# Designing a minibinder for ribosomal protein uL29

The target is large ribosomal subunit protein uL29 from Thermofilaceae.

Target sequence: MSSIEDIRKMSREEREKRLQELRAELARLKAQAHRGSLENPSSIRKIKREIARILTVMNEEKLGKSKSQVAATAEKQ

Starting binder: SEEEILYNVFVPDKELREKLLNKVVEALKEDDEYKEEEDGEVEIFITRNLVNLFLPKEYESLIKKVLKEFGIKKEDYEVHVIEEN

This is the structural model for those sequences.
Amino acid sequence: MSSIEDIRKMSREEREKRLQELRAELARLKAQAHRGSLENPSSIRKIKREIARILTVMNEEKLGKSKSQVAATAEKQ
Amino acid sequence: SEEEILYNVFVPDKELREKLLNKVVEALKEDDEYKEEEDGEVEIFITRNLVNLFLPKEYESLIKKVLKEFGIKKEDYEVHVIEEN
């Protein structure tokens, strides 16, 4: 599972791609659970949690944090 | 349902972020449906200037009440429903 720090290093395009991949994986796990073949039910929860973290990083940029916060994010390397 | 909801709440003041977090935790503990977080169904964490709430969608009305009581405006948070599809 990617950490917030790892997600912040991604480009916007990489985050969108990762989000798409996770939503597809969630759909596969849900199908397995529906068939009774999912061995680890916590896998669905972990995927949802990672989706939530990606959305959180994207919203750090969107919510119009102070201009100094935006500048600090740009220097994060 | 199986839906979960994510709130990203912008709170620029550090002390107010902690107070909001504590208020949410207090409200959850008073709810009859809330069970101890053995499996981590509820996740609350701070990132930069955000208080982030990830929890079952059934808690939406409780969270909205807490945000309103705390004076958080709709323009200062984002809501995402995380579903199976």
């Amino acid at each position: 599972m990617s950490s917030i720090e790892d997600i912040r290093k991604m480009s916007r395009e990489e985050r969108e791609k990762r989000l798409q991949e996770l939503r597809a994986e969630l759909a596969r796990l849900k199908a397995q659970a529906h068939r009774g073949s999912l061995e680890n039910p916590s896998s669905i929860r972990k995927i949802k949690r990672e989706i939530a973290r990606i959305l959180t990083v994207m919203n750090e940029e969107k919510l119009g944090k102070s201009k100094s916060q935006v500048a600090a994010t740009a220097e994060k390397q | 349902s199986e839906e979960e909801i994510l709130y990203n709440v912008f709170v620029p003041d550090k002390e107010l972020r902690e107070k909001l977090l504590n208020k949410v935790v207090e409200a959850l503990k008073e709810d009859d449906e809330y069970k101890e977080e053995e499996d981590g169904e509820v996740e609350i964490f701070i990132t930069r200037n955000l208080v982030n709430l990830f929890l079952p969608k059934e808690y939406e009305s409780l969270i909205k009440k807490v945000l309103k009581e705390f004076g958080i405006k709709k323009e200062d948070y984002e809501v995402h429903v995380i579903e199976e599809n």

All structures and binding outcomes here are computed predictions, untested by experiment.

## Mutant 1

Problem: The starting binder is the first reference. Its F45 grazes target T56, and its F54 rests against target K48, R49 and A52. Is the F45I/F54H mutant predicted to bind more strongly or more weakly?

Solution: More strongly, and it becomes the reference. I45 has no steady contact, while H54 keeps only target A52. Neither strand position seems to need phenylalanine, though the contacts do not explain the gain.

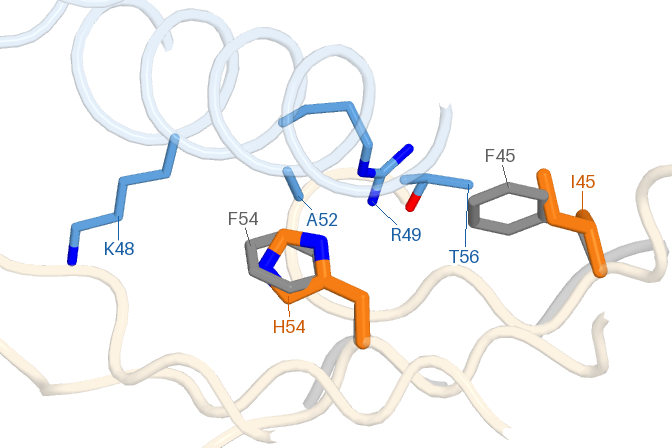
F54H and F45I near target K48, R49, A52 and T56, with old side chains gray, new ones orange and target residues blue. The close-ups each come from a single predicted structure, whose polar contacts are dashed; a bond that most other predictions lack is treated as absent in the text.

## Mutant 2

Problem: Binder G40 hydrogen-bonds through its backbone to target R49, V42 brushes that arginine, and terminal N85 has no steady partner. What affinity change is expected from G40K, V42I and N85D?

Solution: An increase, so all three carry forward. K40 and I42 behave like their predecessors, while D85 forms a salt bridge with target R23. The backbones of binder V81 and I82 also bond to that arginine. Anchoring the tail may explain the gain, though the swaps are not separated.

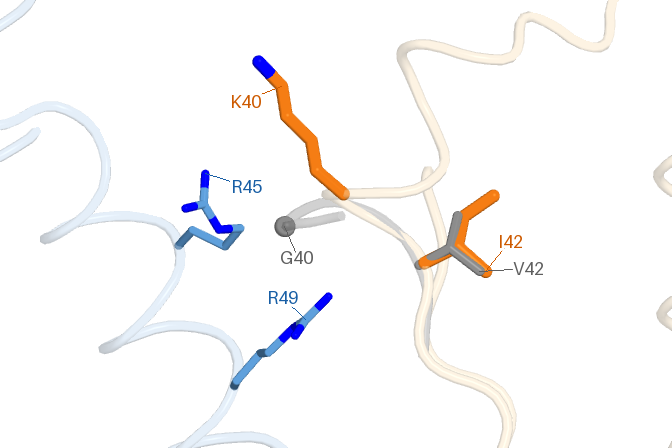
G40K and V42I beside target R45 and R49, with the old binder overlaid on the new pose.

## Mutant 3

Problem: Binder L50 lies against target N59 and E60, E75 grazes target L63, and D76 pairs with target K67. How would L50Y, E75L and D76Y change predicted engagement?

Solution: They weaken it greatly. Y50 contacts target E60 and L63, both altered loop residues lose contact, and binder F10 leaves target L63. The lost salt bridge and crowding by Y50 are both plausible causes.

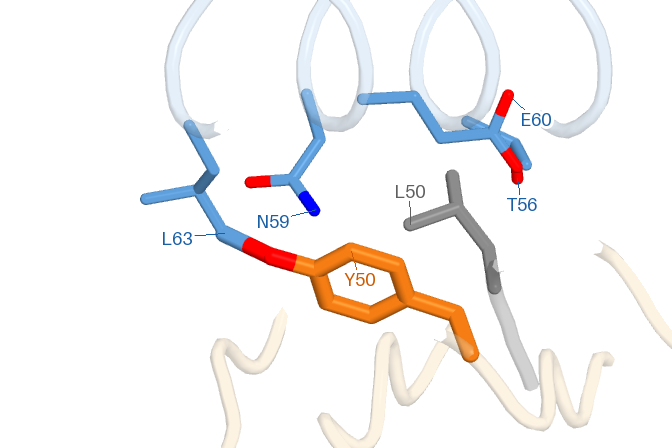
L50Y with target T56, N59, E60 and L63.

## Mutant 4

Problem: Binder N52 brushes target T56, and K73 has no steady contact. Binder I82 nestles against target K48, I51 and A52, its backbone bonded to R23. Does modelled binding survive N52T, K73S and I82E intact?

Solution: No, it weakens sharply, and the binder cannot be placed reliably. Putting glutamate's charge against a largely nonpolar patch is a likely cause, although the other swaps may contribute.

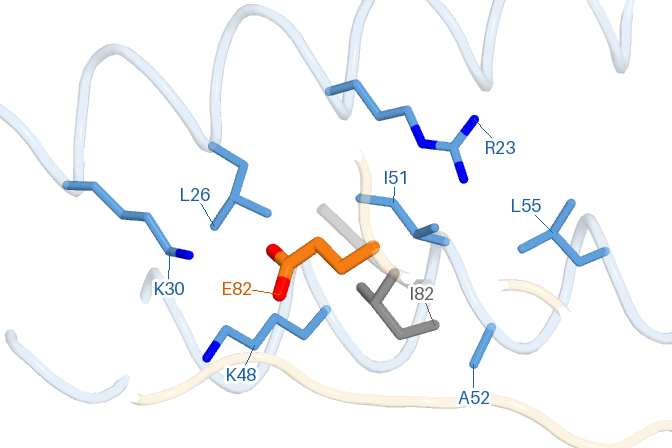
I82E overlaid on the reference pose, among target R23, L26, K30, K48, I51, A52 and L55.

## Mutant 5

Problem: Binder K73 sits in a loop without a lasting target contact. Going by predicted binding, would I regret ordering K73R?

Solution: Not really; predicted binding is about the same, and the reference stays. R73 only skims target K76. Keeping the charge at a peripheral position probably changes little.

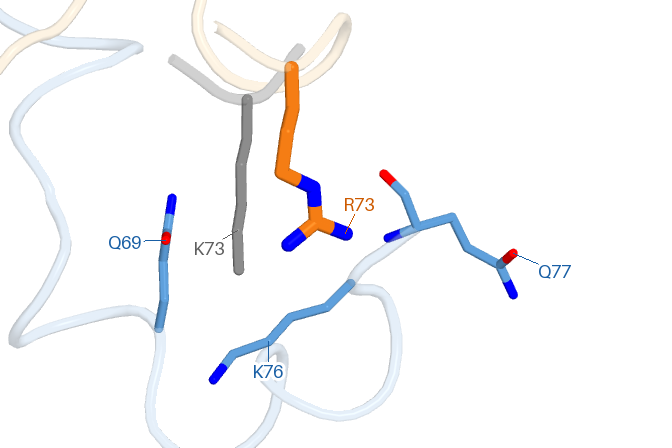
K73R near target Q69, K76 and Q77.

## Mutant 6

Problem: Binder E43, on the second strand, leans on target R49 and forms a salt bridge with R53. Is E43D predicted to bind more strongly or more weakly than the reference?

Solution: More weakly. D43 keeps both contacts, but binder V81, I82 and E84 lose their backbone bonds to target R23. The shorter acid may shift the binder to reach its partner, loosening the tail.

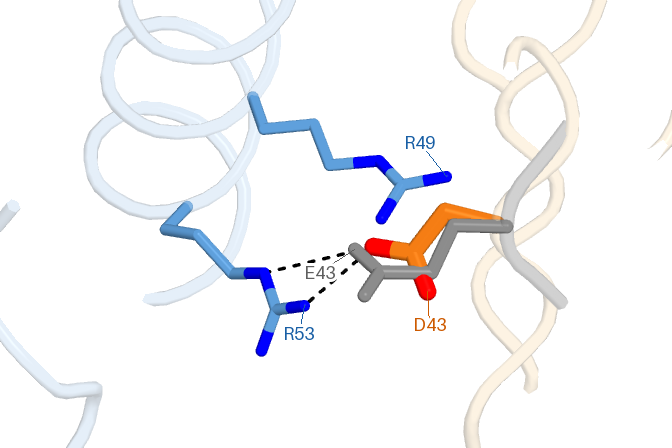
E43D with target R49 and R53.

## Mutant 7

Problem: Binder R48, in a loop, lies against target E60 and the like-charged R8. Binder K74 has no steady contact, and D85 pairs with target R23. What affinity change is expected from R48P, K74R and D85I?

Solution: A large decrease. P48 scarcely reaches target R8, R74 remains unengaged, and I85 touches target R23 without a salt bridge. Binder L50 also leaves target N59. Lost loop packing and lost charge pairing may both matter.

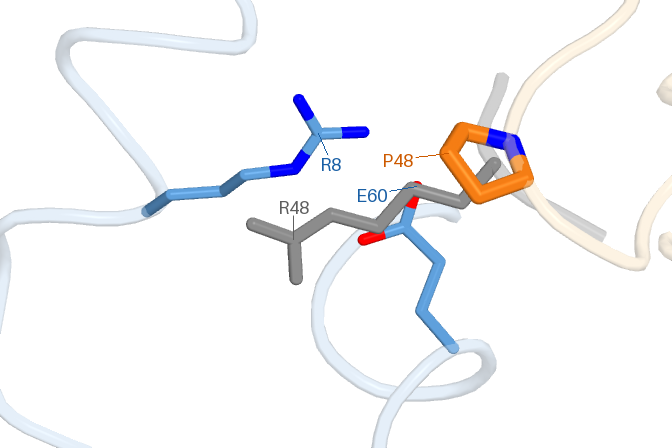
R48P beside target R8 and E60.

## Mutant 8

Problem: Binder N8, on the first strand, hydrogen-bonds to target T56 and N59 and rests against the latter. How would N8S change predicted engagement?

Solution: It strengthens engagement, making this the reference. S8 keeps both interactions with target N59 but drops the bond to T56, which now meets binder T47 and N52. The smaller side chain may let the sheet settle closer to the target helix, outweighing lost contacts with target A52 and K48.

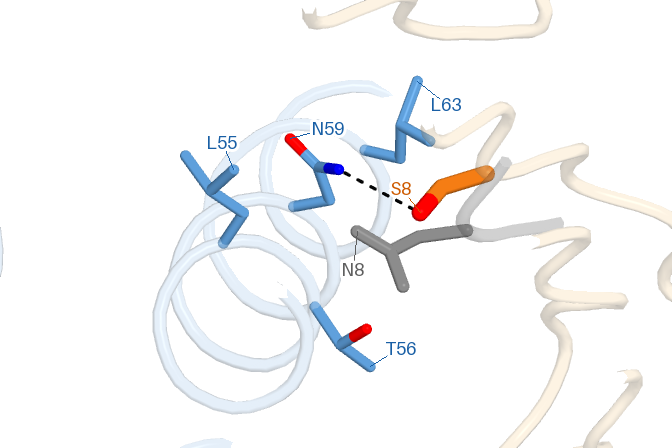
N8S among target L55, T56, N59 and L63.

## Mutant 9

Problem: Binder L6 contacts target L55, N52 sits against target T56, and E84 grazes target R23. Does predicted binding come through L6H, N52Y and E84D intact?

Solution: No, it falls steeply, with no dependable bound structure. Histidine adds polarity at a hydrophobic contact, and tyrosine adds bulk where the fit seems close. Either could disrupt the sheet's binding face.

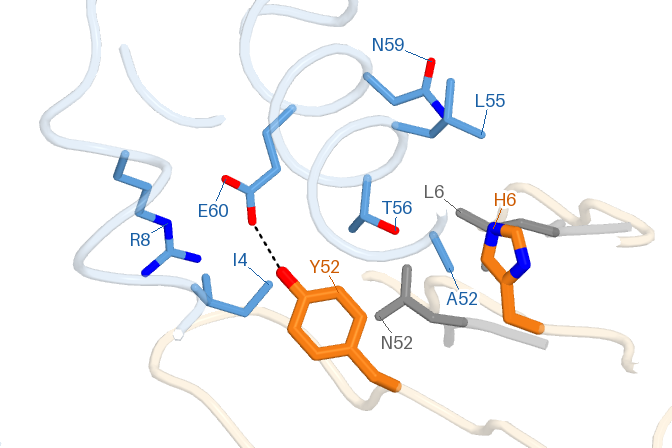
L6H and N52Y with target residues including A52, L55, T56 and N59.

## Mutant 10

Problem: Binder T47 touches target T56 and hydrogen-bonds to E60, while binder R48 lies against target R8 and E60. Would the predictions make me regret ordering T47E with R48E?

Solution: Probably; modelled binding is far worse, and no reliable pose emerges. Two new negative charges beside target E60 likely repel it, outweighing any attraction to target R8.

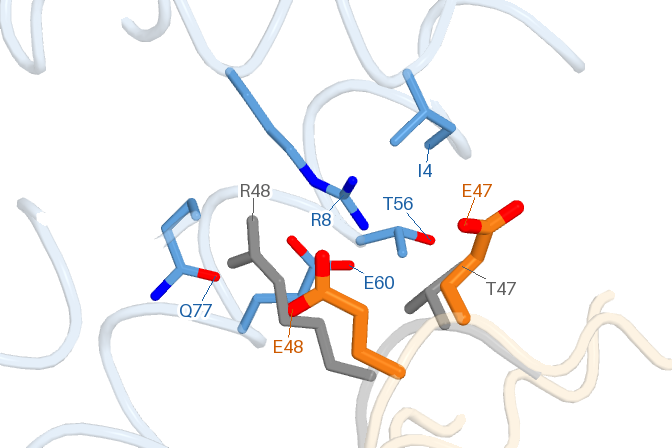
R48E and T47E overlaid on the reference pose, near target I4, R8, T56 and E60.

## Mutant 11

Problem: Binder E4, on the first strand, lies along target K48 and forms a salt bridge with it. Is E4Y a stronger or weaker predicted binder than the reference?

Solution: Much weaker. Y4 still touches the lysine but cannot pair with its charge, and binder V81 and I82 lose their backbone bonds to target R23. Packing alone appears to be a poor substitute for the acid.

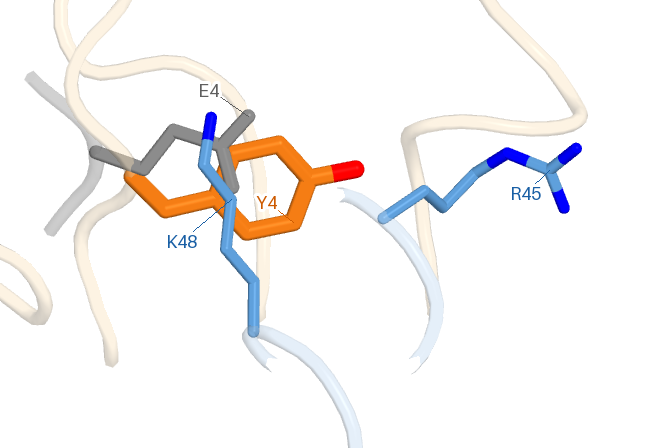
E4Y beside target R45 and K48.

## Mutant 12

Problem: Binder K40, in the second helix, sits near the like-charged target R45 and bonds through its backbone to target R49. What is the expected affinity change for K40Y?

Solution: None to speak of, so K40 stays. Y40 keeps the backbone bond and removes the charge conflict, while binder E41 and E43 gain contact with target R45 and R49, respectively. A backbone interaction probably makes side-chain identity less important here.

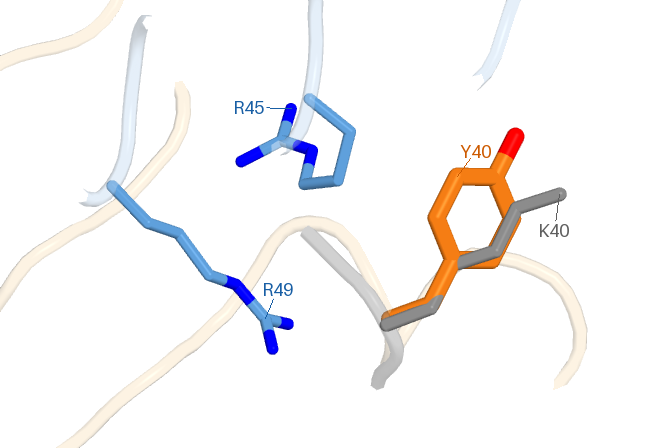
K40Y with target R45 and R49.

## Mutant 13

Problem: Binder T47 contacts target T56 and hydrogen-bonds to E60, whereas binder E84 only brushes target R23. How would T47N and E84Y alter modelled engagement?

Solution: They weaken it severely. N47 contacts target I4 instead, and binder R48 and L50 lose target E60 and N59, respectively. Y84 reaches target L26, K30 and K48, while binder E4 stops packing against that lysine. The new contacts apparently cannot replace those disrupted.

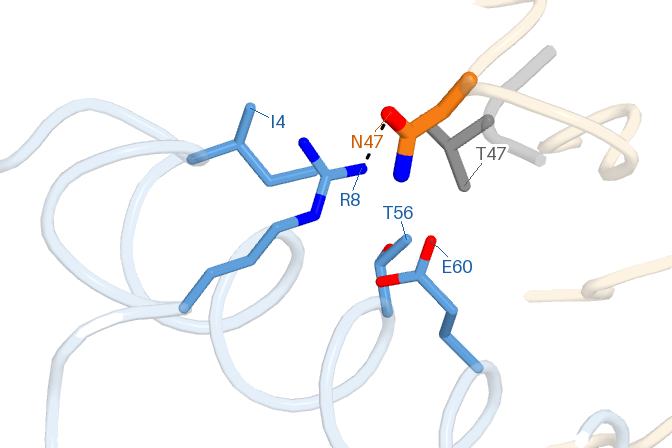
T47N among target I4, R8, T56 and E60.

## Mutant 14

Problem: Binder S8 hydrogen-bonds to target N59, and binder R48 rests on target R8 and E60. Is binding predicted to survive S8Q and R48E intact?

Solution: No, it weakens greatly. Q8 bonds to the backbone of target T56, E48 has no stable contact, and binder T47 loses target T56 and E60. The longer glutamine may hold the sheet away, while the acid may repel target E60.

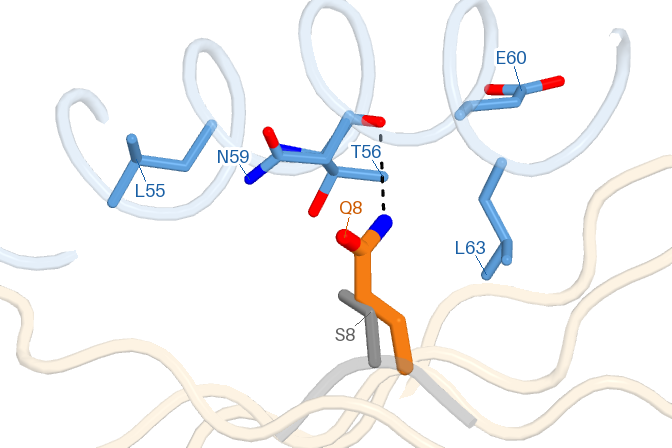
S8Q with target L55, T56, N59, E60 and L63.

## Mutant 15

Problem: Binder E4 pairs with target K48, K40 makes a backbone bond to target R49, and E84 skims target R23. Is a mutant combining E4Y, K40G and E84D an order I would regret?

Solution: Probably; predicted binding gets worse. Y4 hardly reaches target K48, G40 keeps its bond, and D84 is unengaged. Binder E83 now forms a salt bridge with target K48, perhaps explaining why the loss is milder than with E4Y alone.

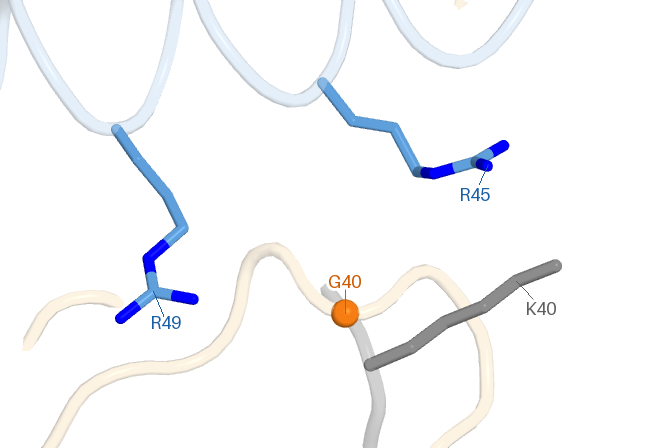
K40G near target R45 and R49.

## Mutant 16

Problem: Binder E78, on the fourth strand, lies across target N59, K62 and L63, pairing with the lysine's charge. Binder E84 grazes target R23. Is E78D/E84D predicted to be stronger or weaker than the reference?

Solution: Far weaker. D78 keeps its salt bridge but loses target N59 and L63. D84 still grazes target R23, while binder D85 loses its bridge there. Glutamate's extra length probably matters at position 78, although the tail swap may share the blame.

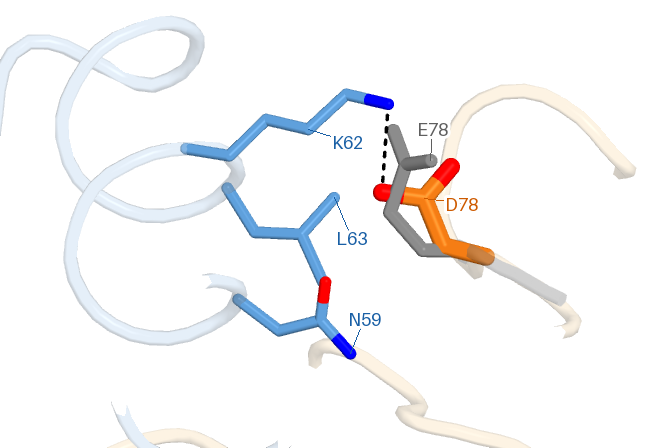
E78D beside target N59, K62 and L63.

## Mutant 17

Problem: Binder L50 fits against target N59, E60 and L63, and binder E84 lightly touches target R23. What affinity change is expected from L50K and E84Y?

Solution: A large decrease, leaving no trustworthy pose to inspect. Lysine may fit poorly where leucine provides nonpolar packing. However, E84Y also appears in mutant 13, so it cannot be cleared.

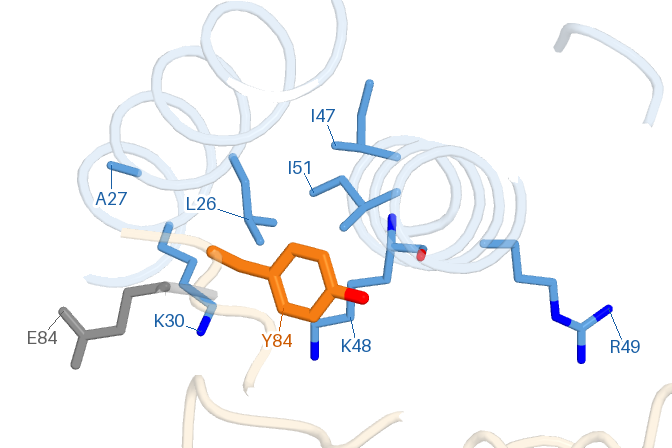
E84Y overlaid on the reference pose, with target residues including L26, K30 and K48.

## What uL29 wants from a binder

The best design is mutant 8, which carries N8S, G40K, V42I, F45I, F54H and N85D. It is predicted to bind far better than the start, with a confidently modelled interface.

Final sequence: SEEEILYSVFVPDKELREKLLNKVVEALKEDDEYKEEEDKEIEIIITRNLVNLHLPKEYESLIKKVLKEFGIKKEDYEVHVIEED

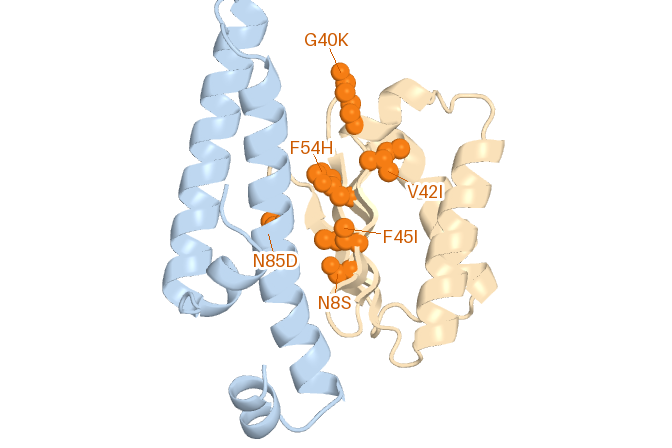
The final complex, with the target pale blue, the binder pale orange and side chains changed from the start shown as orange spheres.

The predictions favor a sheet lying closely against the target's helical surface. At its center, they prefer small polar side chains: binder S8 for target N59, and binder T47 for target T56 and E60. Nonpolar binder residues surround these, with L6 on target L55, F10 and L50 on target L63, and I82 on target I51 and A52. Binder R48 appears useful for packing despite the nearby positive charge.

Around the edges, the predictions favor acids that reach the target's basic residues. Binder E4, E43, D76, E78 and D85 pair with target K48, R53, K67, K62 and R23, respectively, and the tail's backbone also holds that last arginine. Binder positions 40 and 73 seem more forgiving.

The clearest predicted penalties, each isolated by a single swap, come from replacing binder E4 with tyrosine and shortening E43. Combined swaps also argue, less directly, against shortening E78, placing acids at binder positions 47 and 48, charging L50 or I82, and adding bulk near target T56.